# Substitutions in a minibinder against a Metamycoplasmataceae metallophosphoesterase family protein

The target is a metallophosphoesterase family protein from Metamycoplasmataceae.

Target sequence: MSKKTTILVMSDTHGNNEIIDYLINNIEHDYSVIAGDFETNDSFILNHINYIVRGNNDWDSSFADDLDFEIDGIKFHLEHGHLTGNYFQLDNYEYMHKKLIKSKCDIFIHGHTHIPKIFEYEEGIVINPGSTTFPRGGSNCSYAIITINKDKSVECNIYDIKK

Starting binder sequence: MTALEFMRQFLTDAEWARIDKGVLQRLYDEGVDELRRGTVTKARMRQRVREEFPDFTDVELFWIGHAINNGIVDYARQHGLRLQ

Modelled complex:
């Protein structure tokens, strides 16, 4: 029996520690990721999240601006987005394609825009889980799940957070 | 690009139309001054935003503060300043 690997992805929580705690304790996952702008102390984030980058509003955080990691042979690039491009560039399919290729990773995770998005390419995926707390672009509060199957195929899904 | 042009990208058309740009610029300038003195905090900026924009909702105040904070971060990067 093979197990799928699930990755809980959140971003732009902006001081909402309750939502971080809720997602971690109530959504099944093997690994957790935050794409920055958590605006809380580093020790809280370390106690809840496996893969962490700081955002532009995490002024006193010691976490890195970007992180590469590997799970089940899938290569991930993680950064908040504020160093990647402006809001329009981050929503531009072709601009982010170039960023994915430059990363030499299979999956590029970012936040910053507060708008959830999945861009699929031949070379991989760019995903933004949206904001758990302050959504934009007519979106709801959201998070994402990335699933790695045993055959190394990847599924990405955005989920709304219901109040 | 000007500070106002930079901050504009973080706000909707509706928000921008309601925001006094002179006030927004002044709050940004206050934040940059505090950054240069090593005293800038997000709590202080949130307080100032609330004081200057009393007719806005908490969500709107978040976005105004967010735009200013991004402007301050951009200024810091351009000038090699630390935010911590």
């Amino acid at each position: 029996m093979s197990k799928k690997t699930t990755i809980l992805v959140m971003s732009d929580t902006h001081g909402n520690n309750e939502i971080i705690d809720y997602l971690i304790n109530n959504i099944e996952h093997d690994y957790s990721v935050i794409a920055g702008d958590f605006e809380t102390n580093d020790s809280f984030i370390l106690n809840h999240i496996n893969y962490i980058v700081r955002g532009n509003n995490d002024w006193d955080s010691s976490f890195a601006d970007d992180l590469d990691f590997e799970i089940d042979g899938i290569k991930f690039h993680l950064e908040h987005g504020h160093l990647t491009g402006n809001y329009f560039q981050l929503d531009n399919y072709e601009y982010m394609h170039k960023k994915l290729i430059k990363s030499k990773c299979d999956i590029f995770i970012h936040g910053h825009t507060h708008i959830p998005k999945i861009f699929e390419y031949e070379e991989g995926i760019v995903i933004n889980p949206g904001s758990t707390t302050f959504p934009r672009g007519g979106s709801n509060c959201s998070y994402a799940i990335i699933t790695i199957n045993k055959d190394k195929s990847v599924e990405c899904n955005i989920y709304d957070i219901k109040k | 690009m000007t500070a106002l042009e930079f901050m504009r990208q973080f706000l909707t058309d509706a928000e921008w139309a309601r925001i006094d740009k002179g006030v927004l610029q002044r709050l940004y300038d206050e934040g940059v001054d505090e950054l240069r003195r090593g005293t800038v905090t997000k709590a202080r900026m949130r307080q100032r935003v609330r004081e200057e924009f009393p007719d806005f909702t908490d969500v709107e105040l978040f976005w105004i503060g967010h735009a200013i904070n991004n402007g301050i971060v951009d200024y810091a990067r351009q000038h090699g300043l630390r935010l911590q």

All structures and binding outcomes here are computed predictions, with no measurements behind them.

## F10M, W63F and H66F

In the starting binder, which is the first working design, F10 lies against target Y87 and makes a backbone hydrogen bond to target R136. Binder W63 rests on target H114, F134 and R136, and binder H66 hydrogen-bonds to target Y87.

Applied together, these substitutions are predicted to disfavor binding. M10 and F63 keep the same partners, while F66 trades the hydrogen bond for packing against target Y87 and H112. The lost bond or the reduced aromatic surface at 10 and 63 could be responsible.

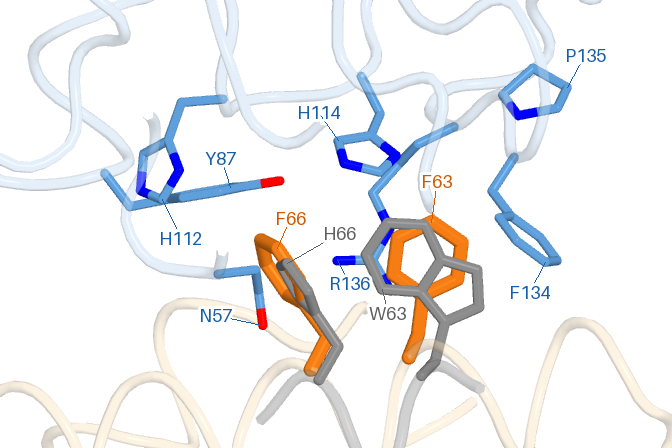
Binder H66F and W63F, with old side chains in gray and new ones in orange, beside target N57, Y87, H112, H114, F134, P135 and R136 in blue. Only one of the repeated predictions is pictured each time, with dashes for its possible hydrogen bonds; the text counts only contacts that most of the models share.

## N69L

Binder N69, in helix 5, lies against target W59. The predicted binding outcome for N69L, relative to the working design, is a gain. Leucine meets the same tryptophan, and its nonpolar side chain probably suits the indole ring better than an amide that must shed water to pack there. N69L is carried forward.

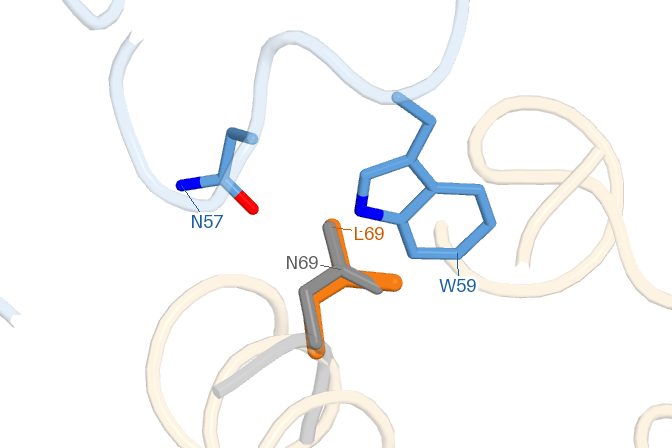
Binder N69L with target N57 and W59.

## L83P

Binder L83 reaches target W59 from a loop near the C terminus. In the L83P variant, predicted binding is roughly preserved. Proline also touches W59, suggesting that either nonpolar side chain serves here. The working design keeps leucine.

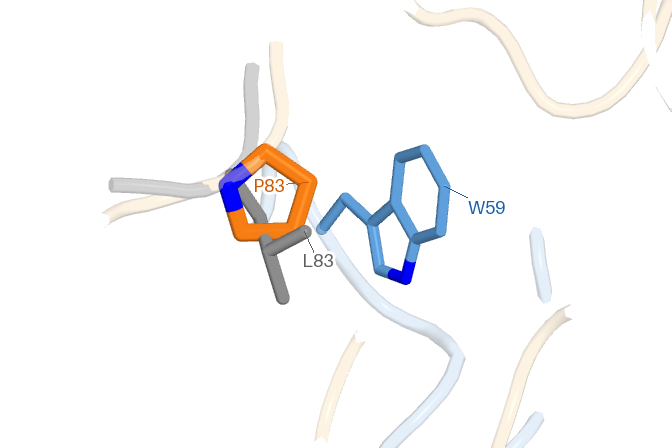
Binder L83P beside target W59.

## E15Q

Binder E15, in helix 2, forms a salt bridge with target R136. Applied to the working design, E15Q is predicted to disfavor binding strongly. No reliable bound arrangement emerges. Glutamine is close to glutamate in size but neutral, which points to the value of a negative charge facing the arginine.

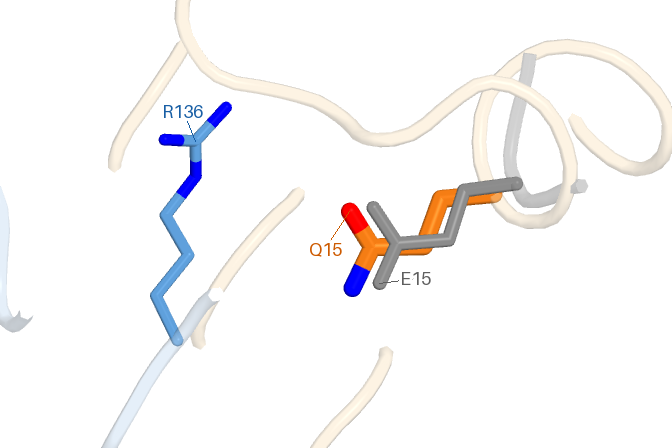
Binder E15Q beside target R136.

## L11D, E15D and L83I

Binder loop residue L11 grazes target R136, binder E15 pairs with that arginine, and binder L83 touches target W59. Compared with the working design, the computed binding outcome is a large loss.

I83 still meets W59, but neither aspartate holds a stable target contact, and the backbone hydrogen bond from binder F10 to R136 disappears. Aspartate at 15 may be too short to reach the arginine, although its effect is not isolated.

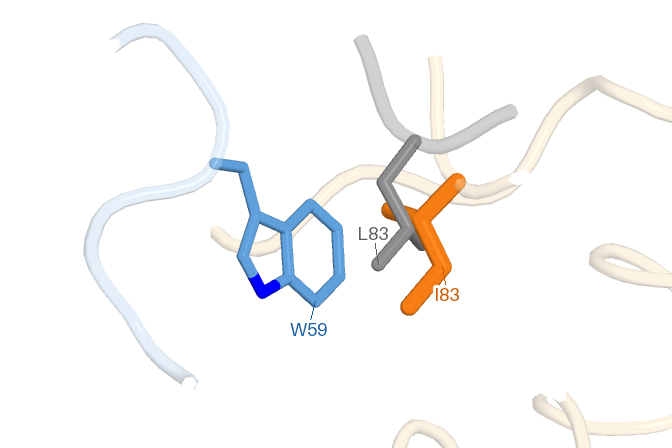
Binder L83I beside target W59.

## Q9M, L11Y and N70T

Binder Q9, in helix 1, hydrogen-bonds to the backbone of target Y87. Binder L11 brushes target R136, and binder N70, in helix 5, hydrogen-bonds to target N56. In this variant, predicted binding is greatly diminished.

The binder cannot be placed with confidence. Methionine lacks glutamine's amide, threonine has less reach than asparagine, and tyrosine adds bulk, so any of the three could contribute.

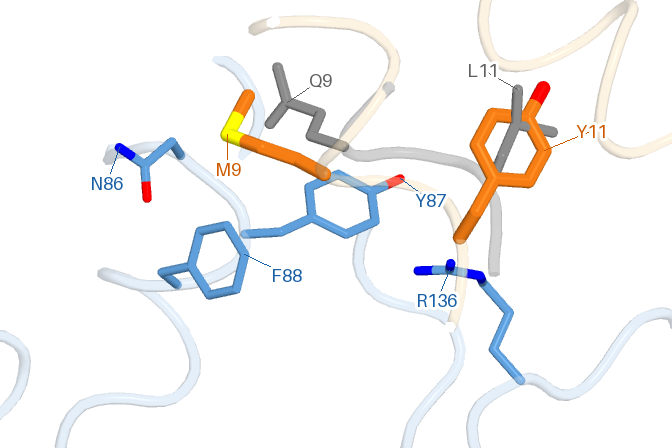
Binder Q9M and L11Y with target N86, Y87, F88 and R136.

## E15Q, W63E and Q84Y

Binder E15 pairs with target R136, binder W63 covers target H114, F134 and R136, and the binder's terminal Q84 only skims target D60. Applied to the working design, these substitutions strongly disfavor modelled binding.

No dependable complex results. E15Q alone already causes a large predicted loss, so this variant says little about the other two substitutions.

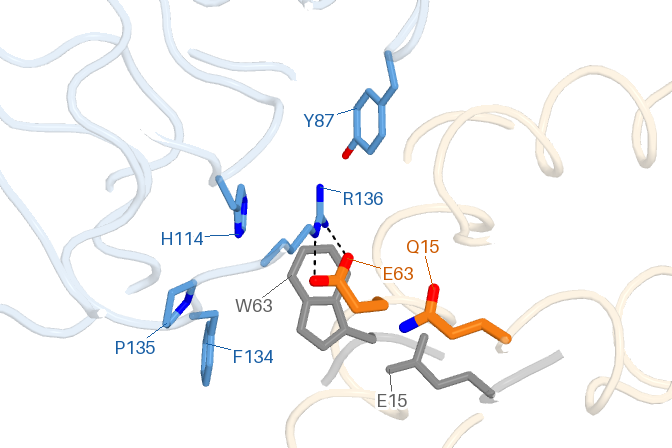
Binder W63E and E15Q with target Y87, H114, F134, P135 and R136.

## Q9I, T41V and H66M

Binder Q9 and H66 both hydrogen-bond to target Y87, with Q9 meeting its backbone, while binder loop residue T41 lightly touches target W59. Against the working design, the predicted binding outcome is a loss.

I9 now packs against target Y87, M66 lies on target H14 and N57, and V41 has no lasting contact. Nonpolar packing seems not to repay the lost hydrogen bonds, though the individual effects are unresolved.

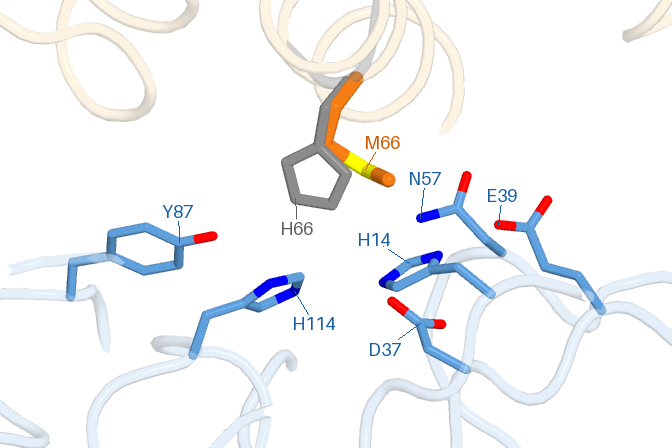
Binder H66M with target H14, D37, E39, N57, Y87 and H114.

## W63D

Binder W63 projects from helix 5 onto target H114, F134 and R136. With W63D, predicted binding falls far below that of the working design. The variant has no well-defined position on the target. Although aspartate could in principle attract R136, it probably cannot replace the broad packing surface of an indole.

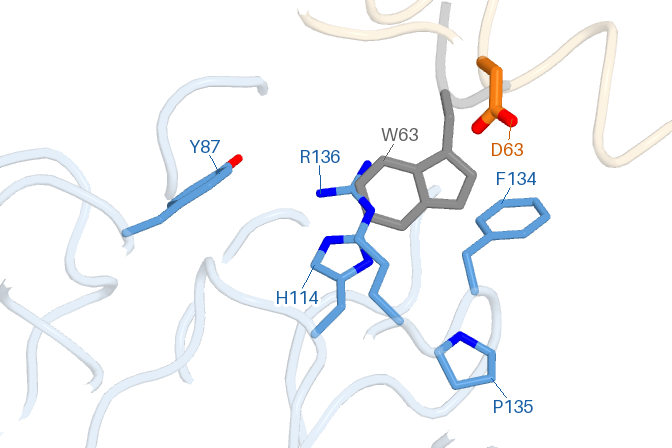
Binder W63D with target Y87, H114, F134, P135 and R136.

## E15D, V40M and F62Y

Binder E15 pairs with target R136, binder V40 touches target W59 from a loop, and binder F62 sits against target H14, H114 and F134. Applied to the working design, the combination is expected to disfavor binding strongly.

The bound geometry is too uncertain to reveal a cause. A shorter acid at 15, a longer side chain at 40 and an added hydroxyl at 62 are all candidates.

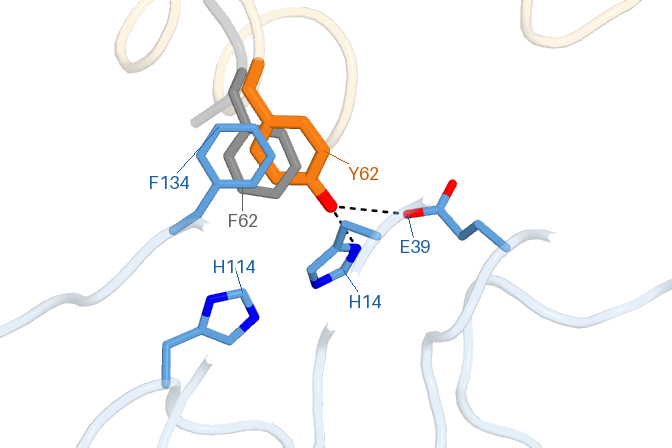
Binder F62Y with target H14, E39, H114 and F134.

## F62L

Binder F62, in helix 5, lies among the rings of target H14, H114 and F134. The predicted binding outcome for F62L, relative to the working design, is a large loss. No convincing bound structure is found. Because leucine is also hydrophobic, the site appears to need the size or flat shape of the phenyl ring.

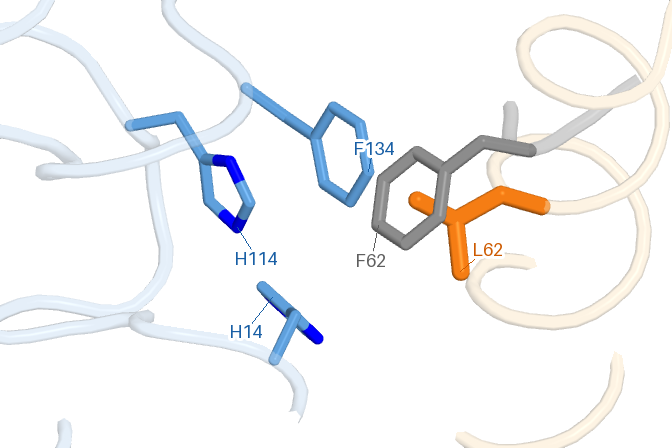
Binder F62L with target H14, H114 and F134.

## R77A

Binder R77, in helix 5, leans against the target's L83. In the R77A variant, computed binding is diminished relative to the working design. Alanine makes no consistent target contact. The likely loss is the hydrocarbon stem of arginine, which lets a charged residue pack against a leucine.

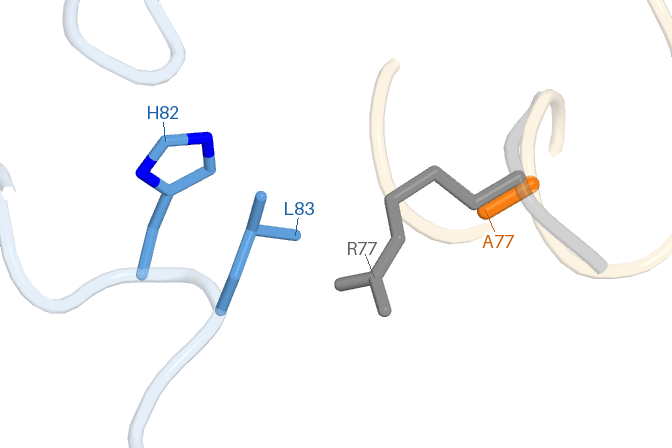
Binder R77A with target H82 and L83.

## G65A, V73S and L83P

In binder helix 5, G65 has no stable target contact, while V73 rests on target N56 and W59. Binder L83 also touches W59. Applied to the working design, these substitutions are predicted to favor binding strongly.

S73 hydrogen-bonds to target W59 and the backbone of target N56, P83 stays against W59, and A65 remains without a regular partner. Elsewhere, binder R46 gains a salt bridge with target E39, and binder I72 comes to rest on W59.

The serine may seat the helix more closely, and alanine generally stabilizes helices better than glycine. L83P is about neutral alone, but no single substitution can be credited. All three are carried forward with N69L.

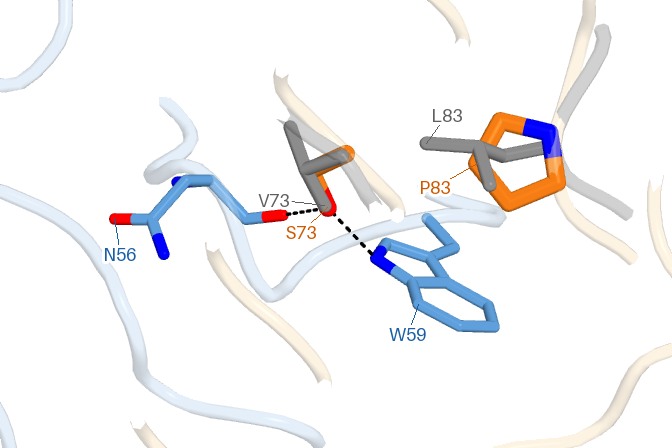
Binder V73S and L83P with target N56 and W59.

## L69F

Binder L69 lies against target W59. Compared with the updated working design, the predicted binding outcome for L69F is a loss. Phenylalanine still meets W59, but binder Q9 loses its hydrogen bond to the backbone of target Y87. The larger ring may shift the binder, whereas leucine supplies nonpolar surface at a size that fits.

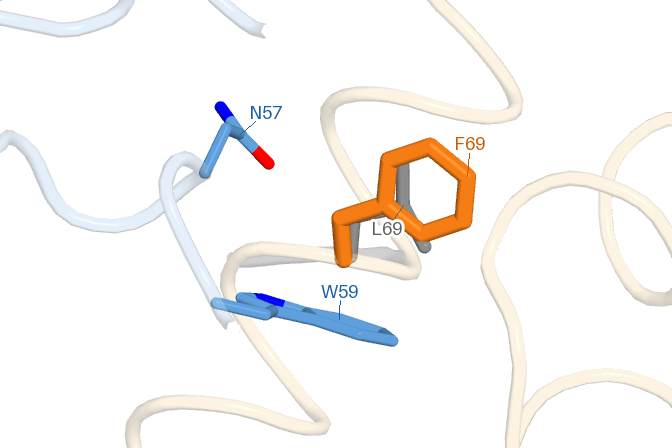
Binder L69F with target N57 and W59.

## W63Y

Binder W63 spans target H114, F134 and R136. In the W63Y variant, predicted binding is greatly diminished. Tyrosine hydrogen-bonds to the backbone of target F134 and P135 and still packs against F134 and R136. However, the H114 contact is gone, as is a hydrogen bond that binder H66 makes to target N57 in the working design. The new bonds apparently cannot compensate for the fit of the larger indole.

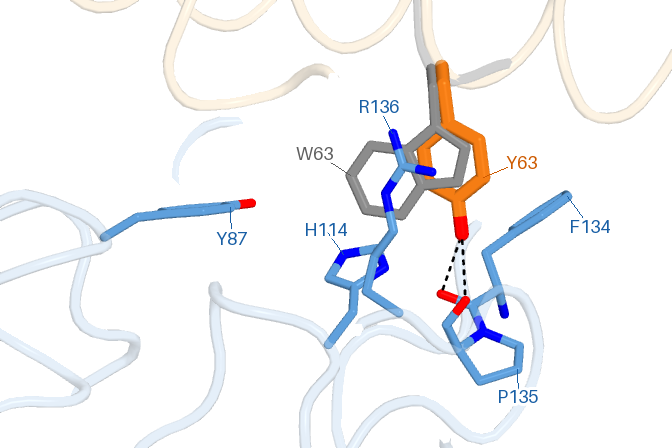
Binder W63Y with target Y87, H114, F134, P135 and R136.

## L11R, R46M and L69F

Binder L11 grazes target R136, binder R46 in helix 4 pairs with target E39, and binder L69 touches target W59. Applied to the working design, this set strongly disfavors predicted binding.

The binder's placement is unresolved. L69F is unfavorable alone, and removing a salt bridge or placing a positive charge near R136 plausibly adds to the cost.

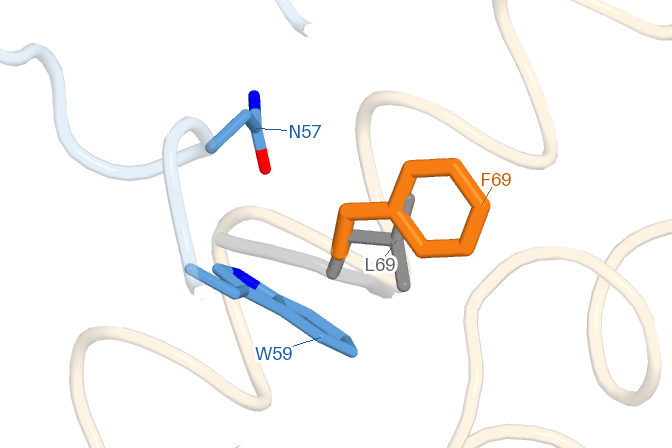
Binder L69F beside target N57 and W59.

## E15I

Binder E15 forms its salt bridge with target R136. Relative to the working design, the predicted binding outcome for E15I is a loss. Isoleucine holds no stable target contact, and binder F10 loses its backbone hydrogen bond to R136, suggesting that glutamate helps position the arginine. The contacts do not explain why the loss is milder than for E15Q, which is made in an earlier working design.

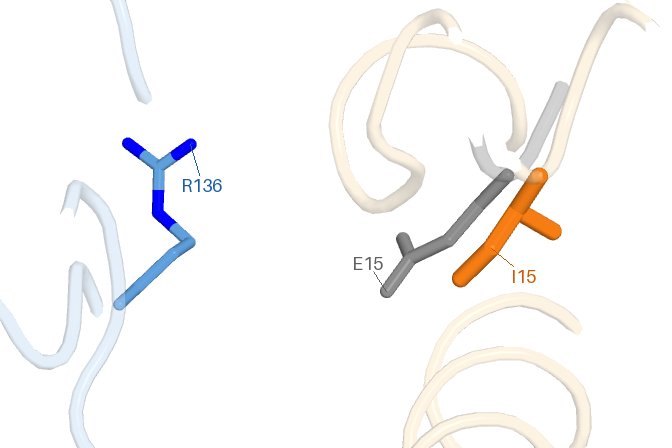
Binder E15I beside target R136.

## The design with G65A, N69L, V73S and L83P

The best design overall carries these four substitutions. It is predicted to bind far better than the starting binder, and its interface is modelled with confidence.

Final binder sequence: MTALEFMRQFLTDAEWARIDKGVLQRLYDEGVDELRRGTVTKARMRQRVREEFPDFTDVELFWIAHAILNGISDYARQHGLRPQ

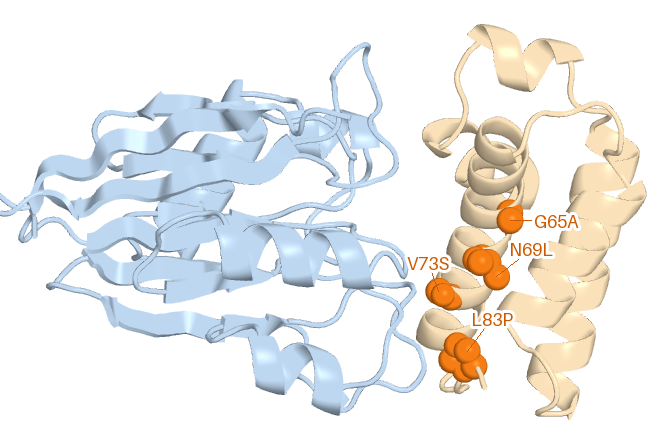
The whole final complex, with the target in pale blue, the binder in pale orange and the side chains that differ from the start as orange spheres.

The predictions favor phenylalanine at binder position 62, against target H14, H114 and F134, and tryptophan at 63, against target H114, F134 and R136. They also favor glutamate at binder position 15, with the charge and reach to pair with R136.

Around target W59, the preferred binder offers leucine at 69, alongside nonpolar V40, I72 and P83. A hydrogen-bonding serine at 73 is favored in combination with A65 and P83, and the long side chain of R77 is preferred to alanine against target L83. The best model also has binder K42 and R46 pairing with target E39, binder Q9 and F10 meeting target Y87, and binder H66 and N70 hydrogen-bonding to target N57 and N56, respectively, although none of these is varied alone.

The predictions argue against shrinking the aromatics at binder positions 62 and 63, neutralizing 15, enlarging 69 to phenylalanine or truncating 77. With less certainty, they also discourage trading the hydrogen bonds at 9 and 66 for nonpolar packing.